# A nanobody against a Mycolicibacterium HNH motif protein

This site posed a mixed chemical problem. On the target, a Mycolicibacterium protein containing an HNH endonuclease signature motif, acidic and basic side chains lay among aromatic rings and exposed backbone. A binder had to cover nonpolar surface while satisfying the polar groups it buried. Every structure and outcome here was computed, and none was measured.

Target sequence: MKSTGFPPLVRTLIYERAAGRCERCDEWASDVELHHRRPRGAGGSRRDDTNVPSNGVALCAACHRTVESHRSKAFDDGWLVRQSQSPKDIPVYRRGEWVLLDDEGFMRFVEVEAS

Starting nanobody (VHH): QVQLVESGGGSVQAGGSLRLSCAASGNPLTNYVVGWFRQAPGKEREGVAALSTLLGNTYYADSVKGRFTVSLDNAKNTVYLQMNSLKPEDTALYYCAAHNLDDDDSGRFSWDDAYWGQGTQVTVSA

Structure prediction before any mutation:
């Protein structure tokens, strides 16, 4: 069973956006995998925005583990998205910049104001 | 299912320009990430620039940003690396690599699984 849940076109769009590098640490990819920002939960999820580019990020194994083991900071930085939120509305601190990810595989830079 | 051949290397004085070509055969580069890498003698191979062929996303290492430009010519199935304002520290063997995004059923990406060219030498004299 495939573990990603993203359809082939969506996987392509996420890897296109990543351009061969981890989206968090910016390292050239040696073992990059796809991460759902809003977790699917046990048994998966049938929400319309679970398996779309705004909910997926390409992470190296080390960053993937870090995001999952340091959840409070991951939520603060947008690598995790709460079940009550929509991924396209939550900025992520990607490669040193705050961005909003869209469902077409693009992103735009945003300002995240200090409090 | 793609074969890559680099060309355009050579010797140039500092401040000069070169354009490297990475010509692909076998399949169109329609859903690939293409990377340019370089390795100087006694150093580790490092990534220089990358281009995603479907949407045109690009990336540049800090050491070359503003001086190098990566581009794709779909008609020629060729990726270029335009290198301007060359410095002696740019001297290296330059490789292109292409990773097919359509073949990845595992949800993983690694440059170790890419198609690689044989490299082209760039030498920049002071």

Numbering is sequential along each chain and follows no antibody scheme. All substitutions were in the binder, and each variant was compared with its parent sequence, the best design up to that point.

## The CDR loops around the target's helix

The first variant combined p.Leu55Met and p.Asn57Ser in CDR2. Leu55 had packed against target Glu16 and Phe106, and both old residues had hydrogen-bonded to Glu16. The pair probably impaired binding severely. No reliable pose emerged; a shorter side chain at 57 may have fallen short of the target's backbone.

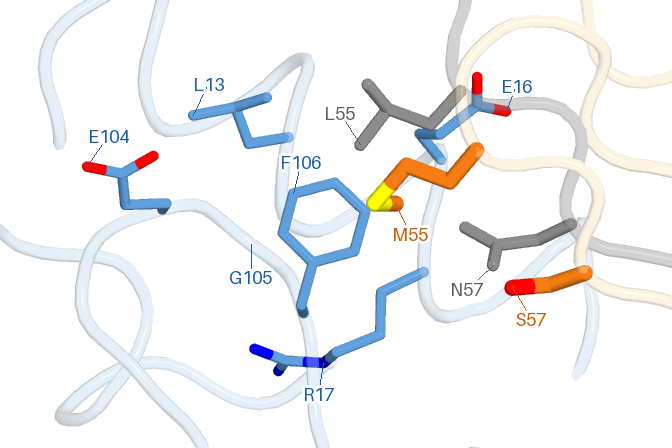
The p.Leu55Met and p.Asn57Ser substitutions near target Glu16 and Phe106, with old side chains gray, new ones orange and target residues blue. Each close-up shows one of several predicted models, with close polar atoms joined by dashes; the text goes by what most predictions agree on, which may be fewer bonds.

Next came p.Asn31Thr in CDR1 and p.Asp105Ser in CDR3. Asn31 had grazed target Thr12, while Asp105 had made no lasting contact. Our calculations indicated that the pair strongly favored complex formation, and it became the parent sequence. Neither new residue engaged the target steadily, and binder Asp104 lost its backbone hydrogen bond to target Arg11, so the contacts left the gain unexplained.

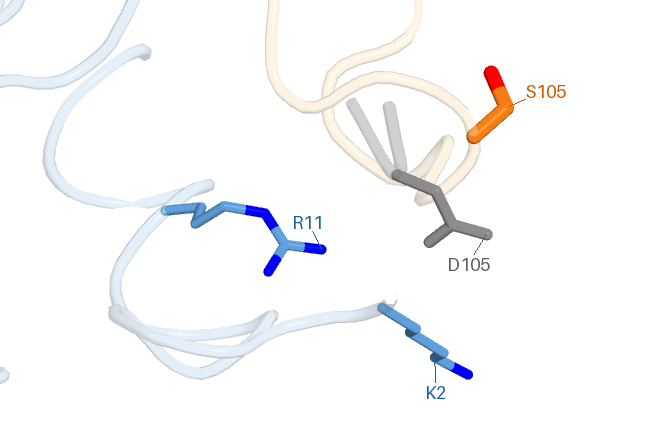
The p.Asp105Ser substitution with target Lys2 and Arg11.

The substitutions p.Ser52Glu and p.Ser110Arg replaced serines that had hydrogen-bonded to the backbone of target Glu16 and Ser30, respectively. Relative to the parent sequence, they were likely highly detrimental to binding. The complex could not be modelled confidently. Crowding at either position, or repulsion between binder Glu52 and target Glu16, was plausible.

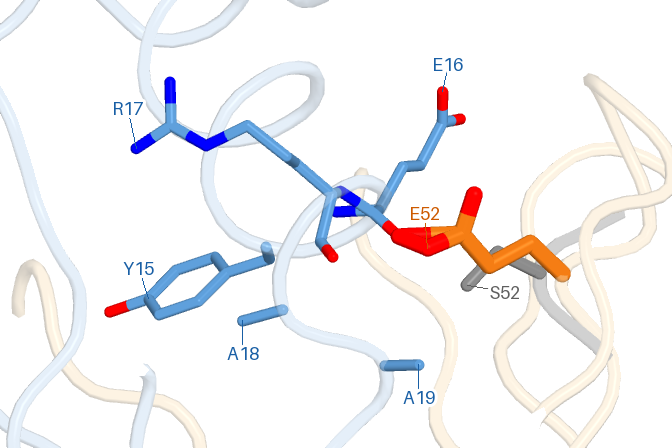
The p.Ser52Glu substitution beside target Tyr15, Glu16 and Ala19.

In CDR3, p.Leu101Asn was paired with p.Phe109Ile. Leu101 had rested on target Thr12, Tyr15 and Glu16; Phe109 had covered target Tyr15, Gly20 and Ala29 and paired backbones with target Val32. According to the model, binding likely diminished sharply. No dependable pose remained, perhaps because isoleucine could not cover the same surface as a flat ring.

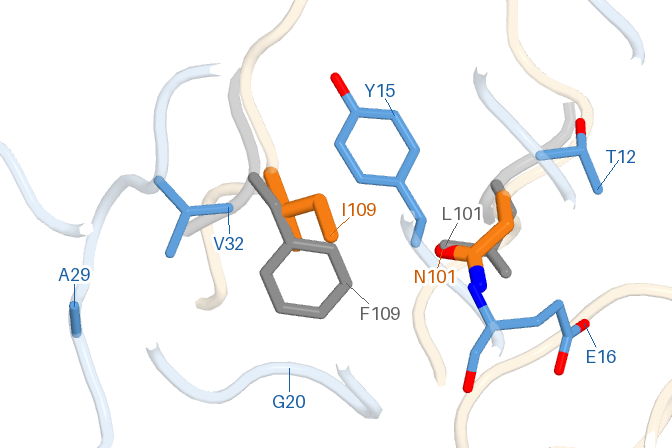
The p.Phe109Ile and p.Leu101Asn substitutions around target Tyr15, Glu16 and Gly20.

Another CDR2 variant carried p.Thr53Ser and p.Asn57Ala, where both old residues had hydrogen-bonded to target Glu16. This probably weakened binding greatly. The pose was again uncertain, consistent with a cost for shortening residue 57, although neither substitution was isolated.

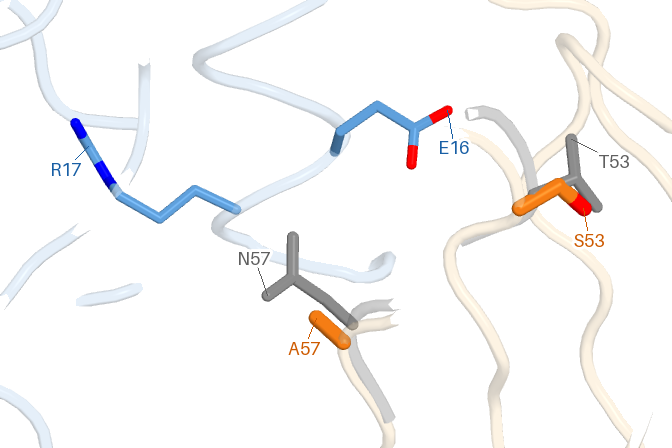
The p.Asn57Ala and p.Thr53Ser substitutions near target Glu16 and Arg17.

## CDR1 and the flanking residues

The substitutions p.Tyr32Trp and p.Tyr59Leu replaced a ring that had brushed target Glu16 and one that had packed against target Arg21 and Trp28. Calculations indicated that they strongly disfavored the complex. Trp32 remained peripheral, while Leu59 met target Ala19, Arg21 and Arg95 but not Trp28. New backbone hydrogen bonds elsewhere apparently could not offset the lost aromatic packing.

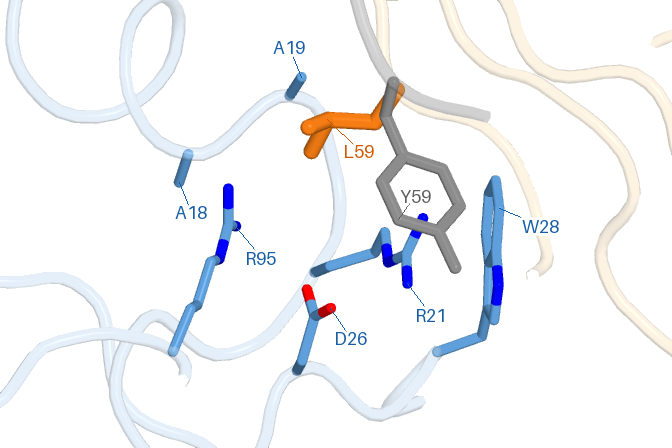
The p.Tyr59Leu substitution among target Ala19, Arg21, Trp28 and Arg95.

The pair p.Thr30Lys and p.Asn100Pro altered residues with no steady hold on the target. It was likely beneficial for binding and was carried forward. The new residues made no steady contacts either. Proline may have stiffened CDR3, or lysine may have suited the target's acidic groups from a distance.

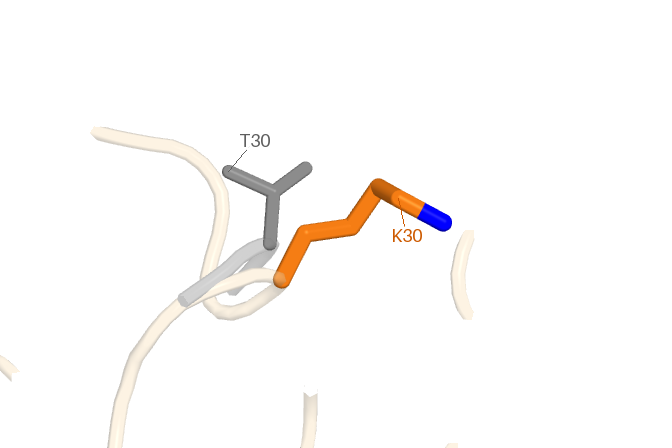
The p.Thr30Lys substitution, with no target residue close enough to draw.

## CDR3 and the target's charged groups

The substitutions p.Asp102Ala and p.Arg108Asn replaced residues that had formed salt bridges with target Arg11 and Glu33, respectively. The model suggested that binding diminished. Ala102 only skimmed target Thr12, and Asn108 lay loosely by target Tyr15 and Asp31 to Glu33. Giving up both charge pairs at once may have been the cost.

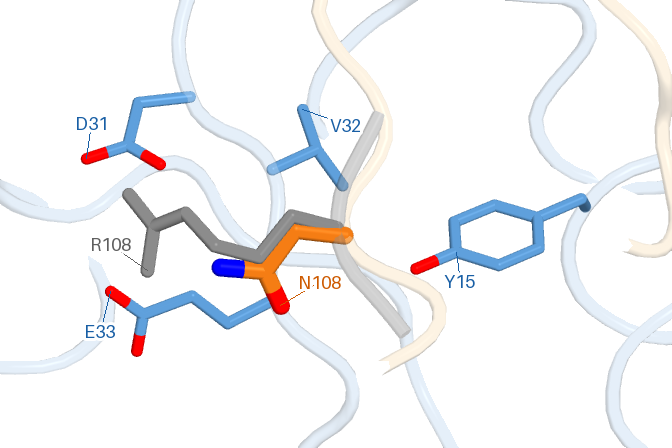
The p.Arg108Asn substitution near target Tyr15, Asp31, Val32 and Glu33.

Next, p.Arg108Asn accompanied p.Leu101Tyr, changing both the partner of target Glu33 and the leucine against the target's helix. Binding was probably impaired severely. Asn108 hardly reached the target, yet Tyr101 kept the helix contacts and added a hydrogen bond to target Glu16. The larger ring may have strained the loop, though the contacts did not show this.

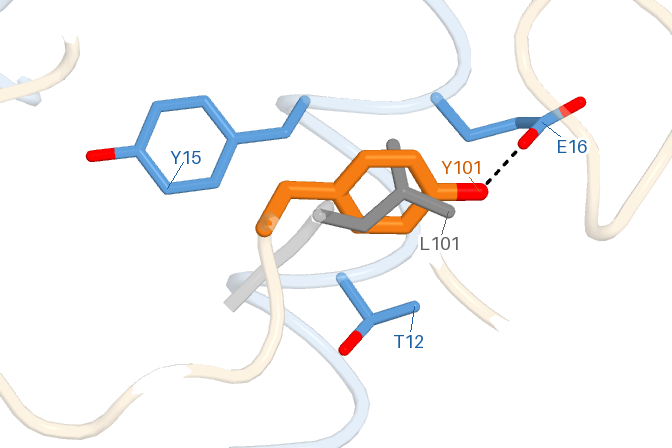
The p.Leu101Tyr substitution against target Thr12, Tyr15 and Glu16.

The pair p.Ser52Thr and p.Leu101Asn changed two residues that had packed against target Glu16. Our calculations indicated that it was roughly neutral, and the parent sequence stayed. Both new residues hydrogen-bonded to Glu16; Thr52 also reached target Ala19, and Asn101 still lay on target Thr12 and Tyr15. This tolerance of asparagine pointed to p.Phe109Ile as the likelier cause of the earlier loss.

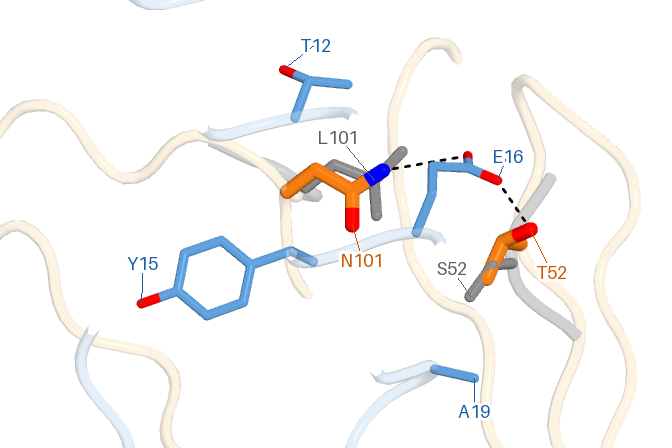
The p.Leu101Asn and p.Ser52Thr substitutions with target Thr12, Tyr15, Glu16 and Ala19.

Larger rings came with p.Tyr59Trp and p.Leu101Tyr, where the old residues had covered target Arg21 and Trp28, and the target's helix, respectively. The pair was likely very detrimental to binding. No trustworthy pose was found, and excess bulk at either position could have been responsible.

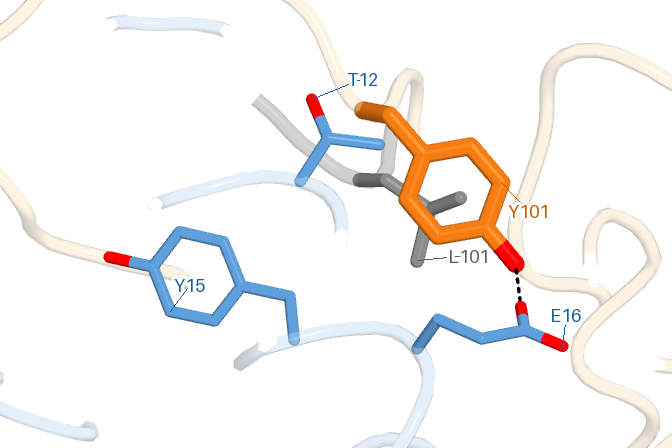
The p.Leu101Tyr substitution beside target Thr12, Tyr15 and Glu16.

The substitutions p.Ser105Asp and p.Arg108Gly replaced a serine without steady contacts and the arginine paired with target Glu33. From the model, they likely had little effect on binding, and neither was kept. Asp105 stayed clear of the target, and Gly108 only grazed it. The salt bridge therefore seemed dispensable, at least in this combination.

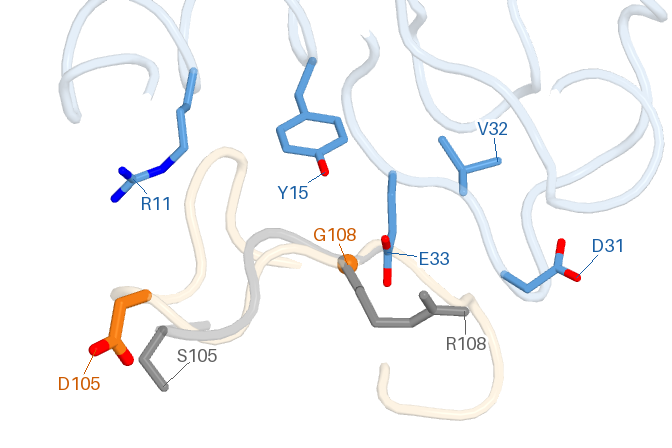
The p.Arg108Gly and p.Ser105Asp substitutions near target Arg11, Tyr15 and Glu33.

## CDR2 and CDR3 on the target's aromatic surfaces

The pair p.Ala50Asp and p.Leu101Ile changed residues that had packed on target Trp28 and the target's helix, respectively. It probably impaired binding greatly. No credible pose resulted. Burying a carboxylate against tryptophan seemed a likelier cause than the conservative change at 101.

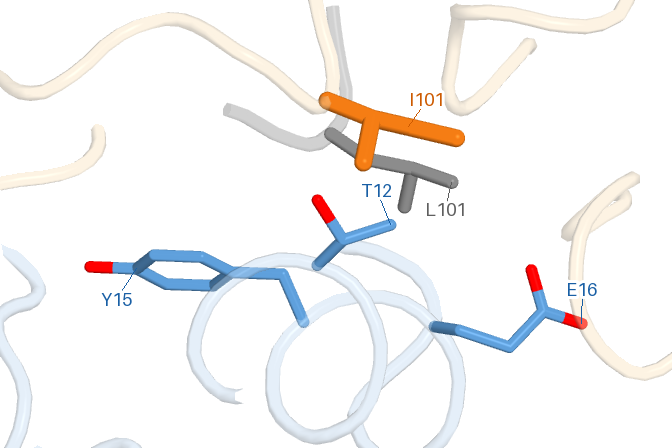
The p.Leu101Ile substitution, laid onto the earlier design's pose, with target Thr12, Tyr15 and Glu16.

With p.Asn57Phe and p.Gly107Ala, the old residues had hydrogen-bonded to target Glu16 and Tyr15, respectively. Calculations indicated that the pair favored complex formation, and it became the parent sequence. Phe57 packed against target Glu16, Arg17, Phe106 and Met107, whereas Ala107 of the binder made only glancing contact. Binder Thr31 also settled onto target Thr12. The ring's broader coverage plausibly outweighed the lost hydrogen bonds, although the substitutions were not separated.

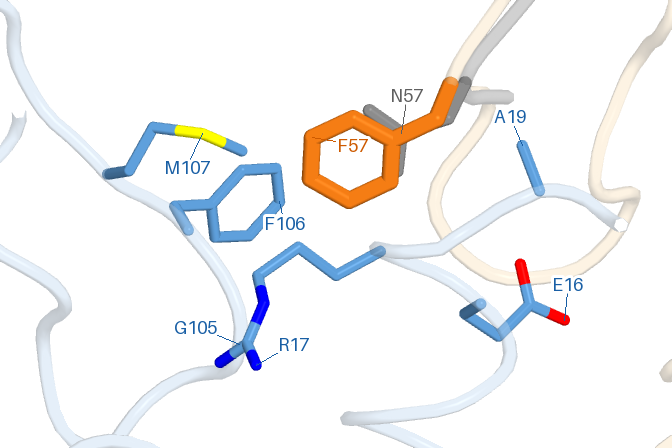
The p.Asn57Phe substitution among target Glu16, Arg17, Phe106 and Met107.

The substitutions p.Leu101Val and p.Asp104Ile replaced the leucine on target Tyr15 and Glu16 and an aspartate then paired with target Arg11. They were likely neutral for binding and were not retained. Val101 preserved the leucine's contacts, and Ile104 packed on target Tyr15, perhaps compensating for the lost salt bridge.

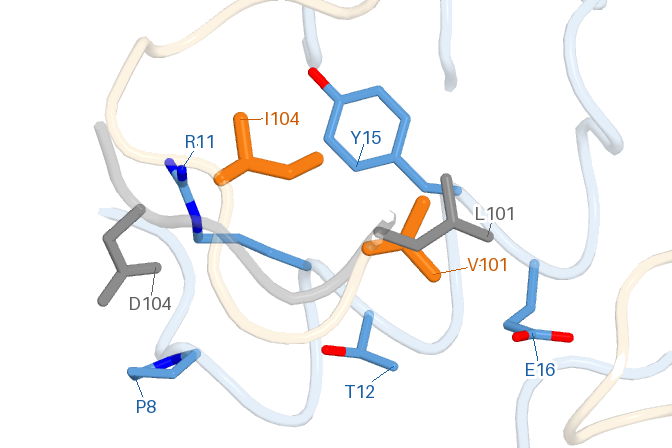
The p.Leu101Val and p.Asp104Ile substitutions with target Arg11, Thr12, Tyr15 and Glu16.

The pair p.Ser52Gly and p.Phe109Gly removed the hydroxyl bonded to target Glu16 and the ring on target Tyr15, Gly20 and Ala29. The model suggested that binding diminished steeply. No clear pose survived, probably reflecting lost packing and looser loops.

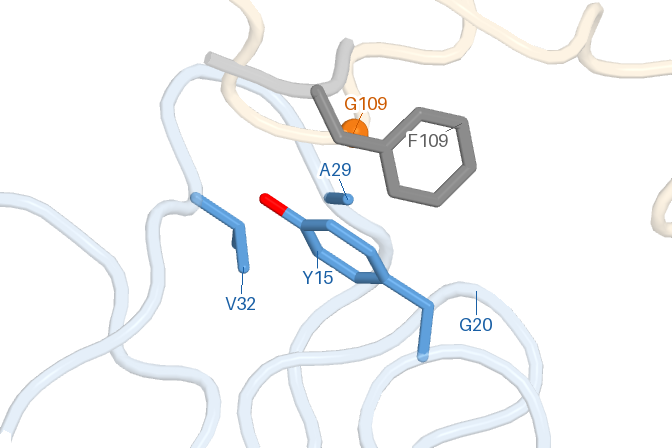
The p.Phe109Gly substitution, laid onto the earlier design's pose, with target Tyr15, Gly20, Ala29 and Val32.

## The interface as a whole

The best design carried p.Thr30Lys, p.Asn31Thr, p.Asn57Phe, p.Asn100Pro, p.Asp105Ser and p.Gly107Ala. It was predicted to bind far better than the start, with a confidently modelled interface.

Final sequence: QVQLVESGGGSVQAGGSLRLSCAASGNPLKTYVVGWFRQAPGKEREGVAALSTLLGFTYYADSVKGRFTVSLDNAKNTVYLQMNSLKPEDTALYYCAAHPLDDDSSARFSWDDAYWGQGTQVTVSA

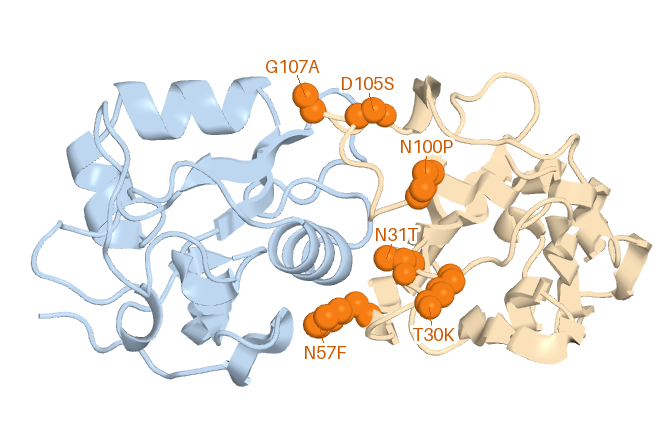
The final complex, with the target pale blue, the binder pale orange and side chains that differ from the start as orange spheres.

The predictions favored a binder that surrounded target Glu16 with CDR2, using a small hydroxyl side chain at 52, backbone hydrogen bonds from Leu54 and Leu55, and phenylalanine at 57 reaching target Phe106 and Met107. Target Trp28 was covered by binder Phe37, Ala50, Tyr59 and the never-varied Trp111. In CDR3, Phe109 lay on target Tyr15, while residues 109 to 111 hydrogen-bonded to the target's backbone from Ala29 to Val32. Position 101 accepted leucine, valine or asparagine, and the salt bridges from binder residues 104 and 108 appeared negotiable.

Because substitutions came in pairs, the warnings were inferences. The predictions disfavored charge at binder positions 50, 52 or 110, glycine at 52, serine or alanine at 57, tyrosine at 101, and the tested replacements of Tyr59 and Phe109.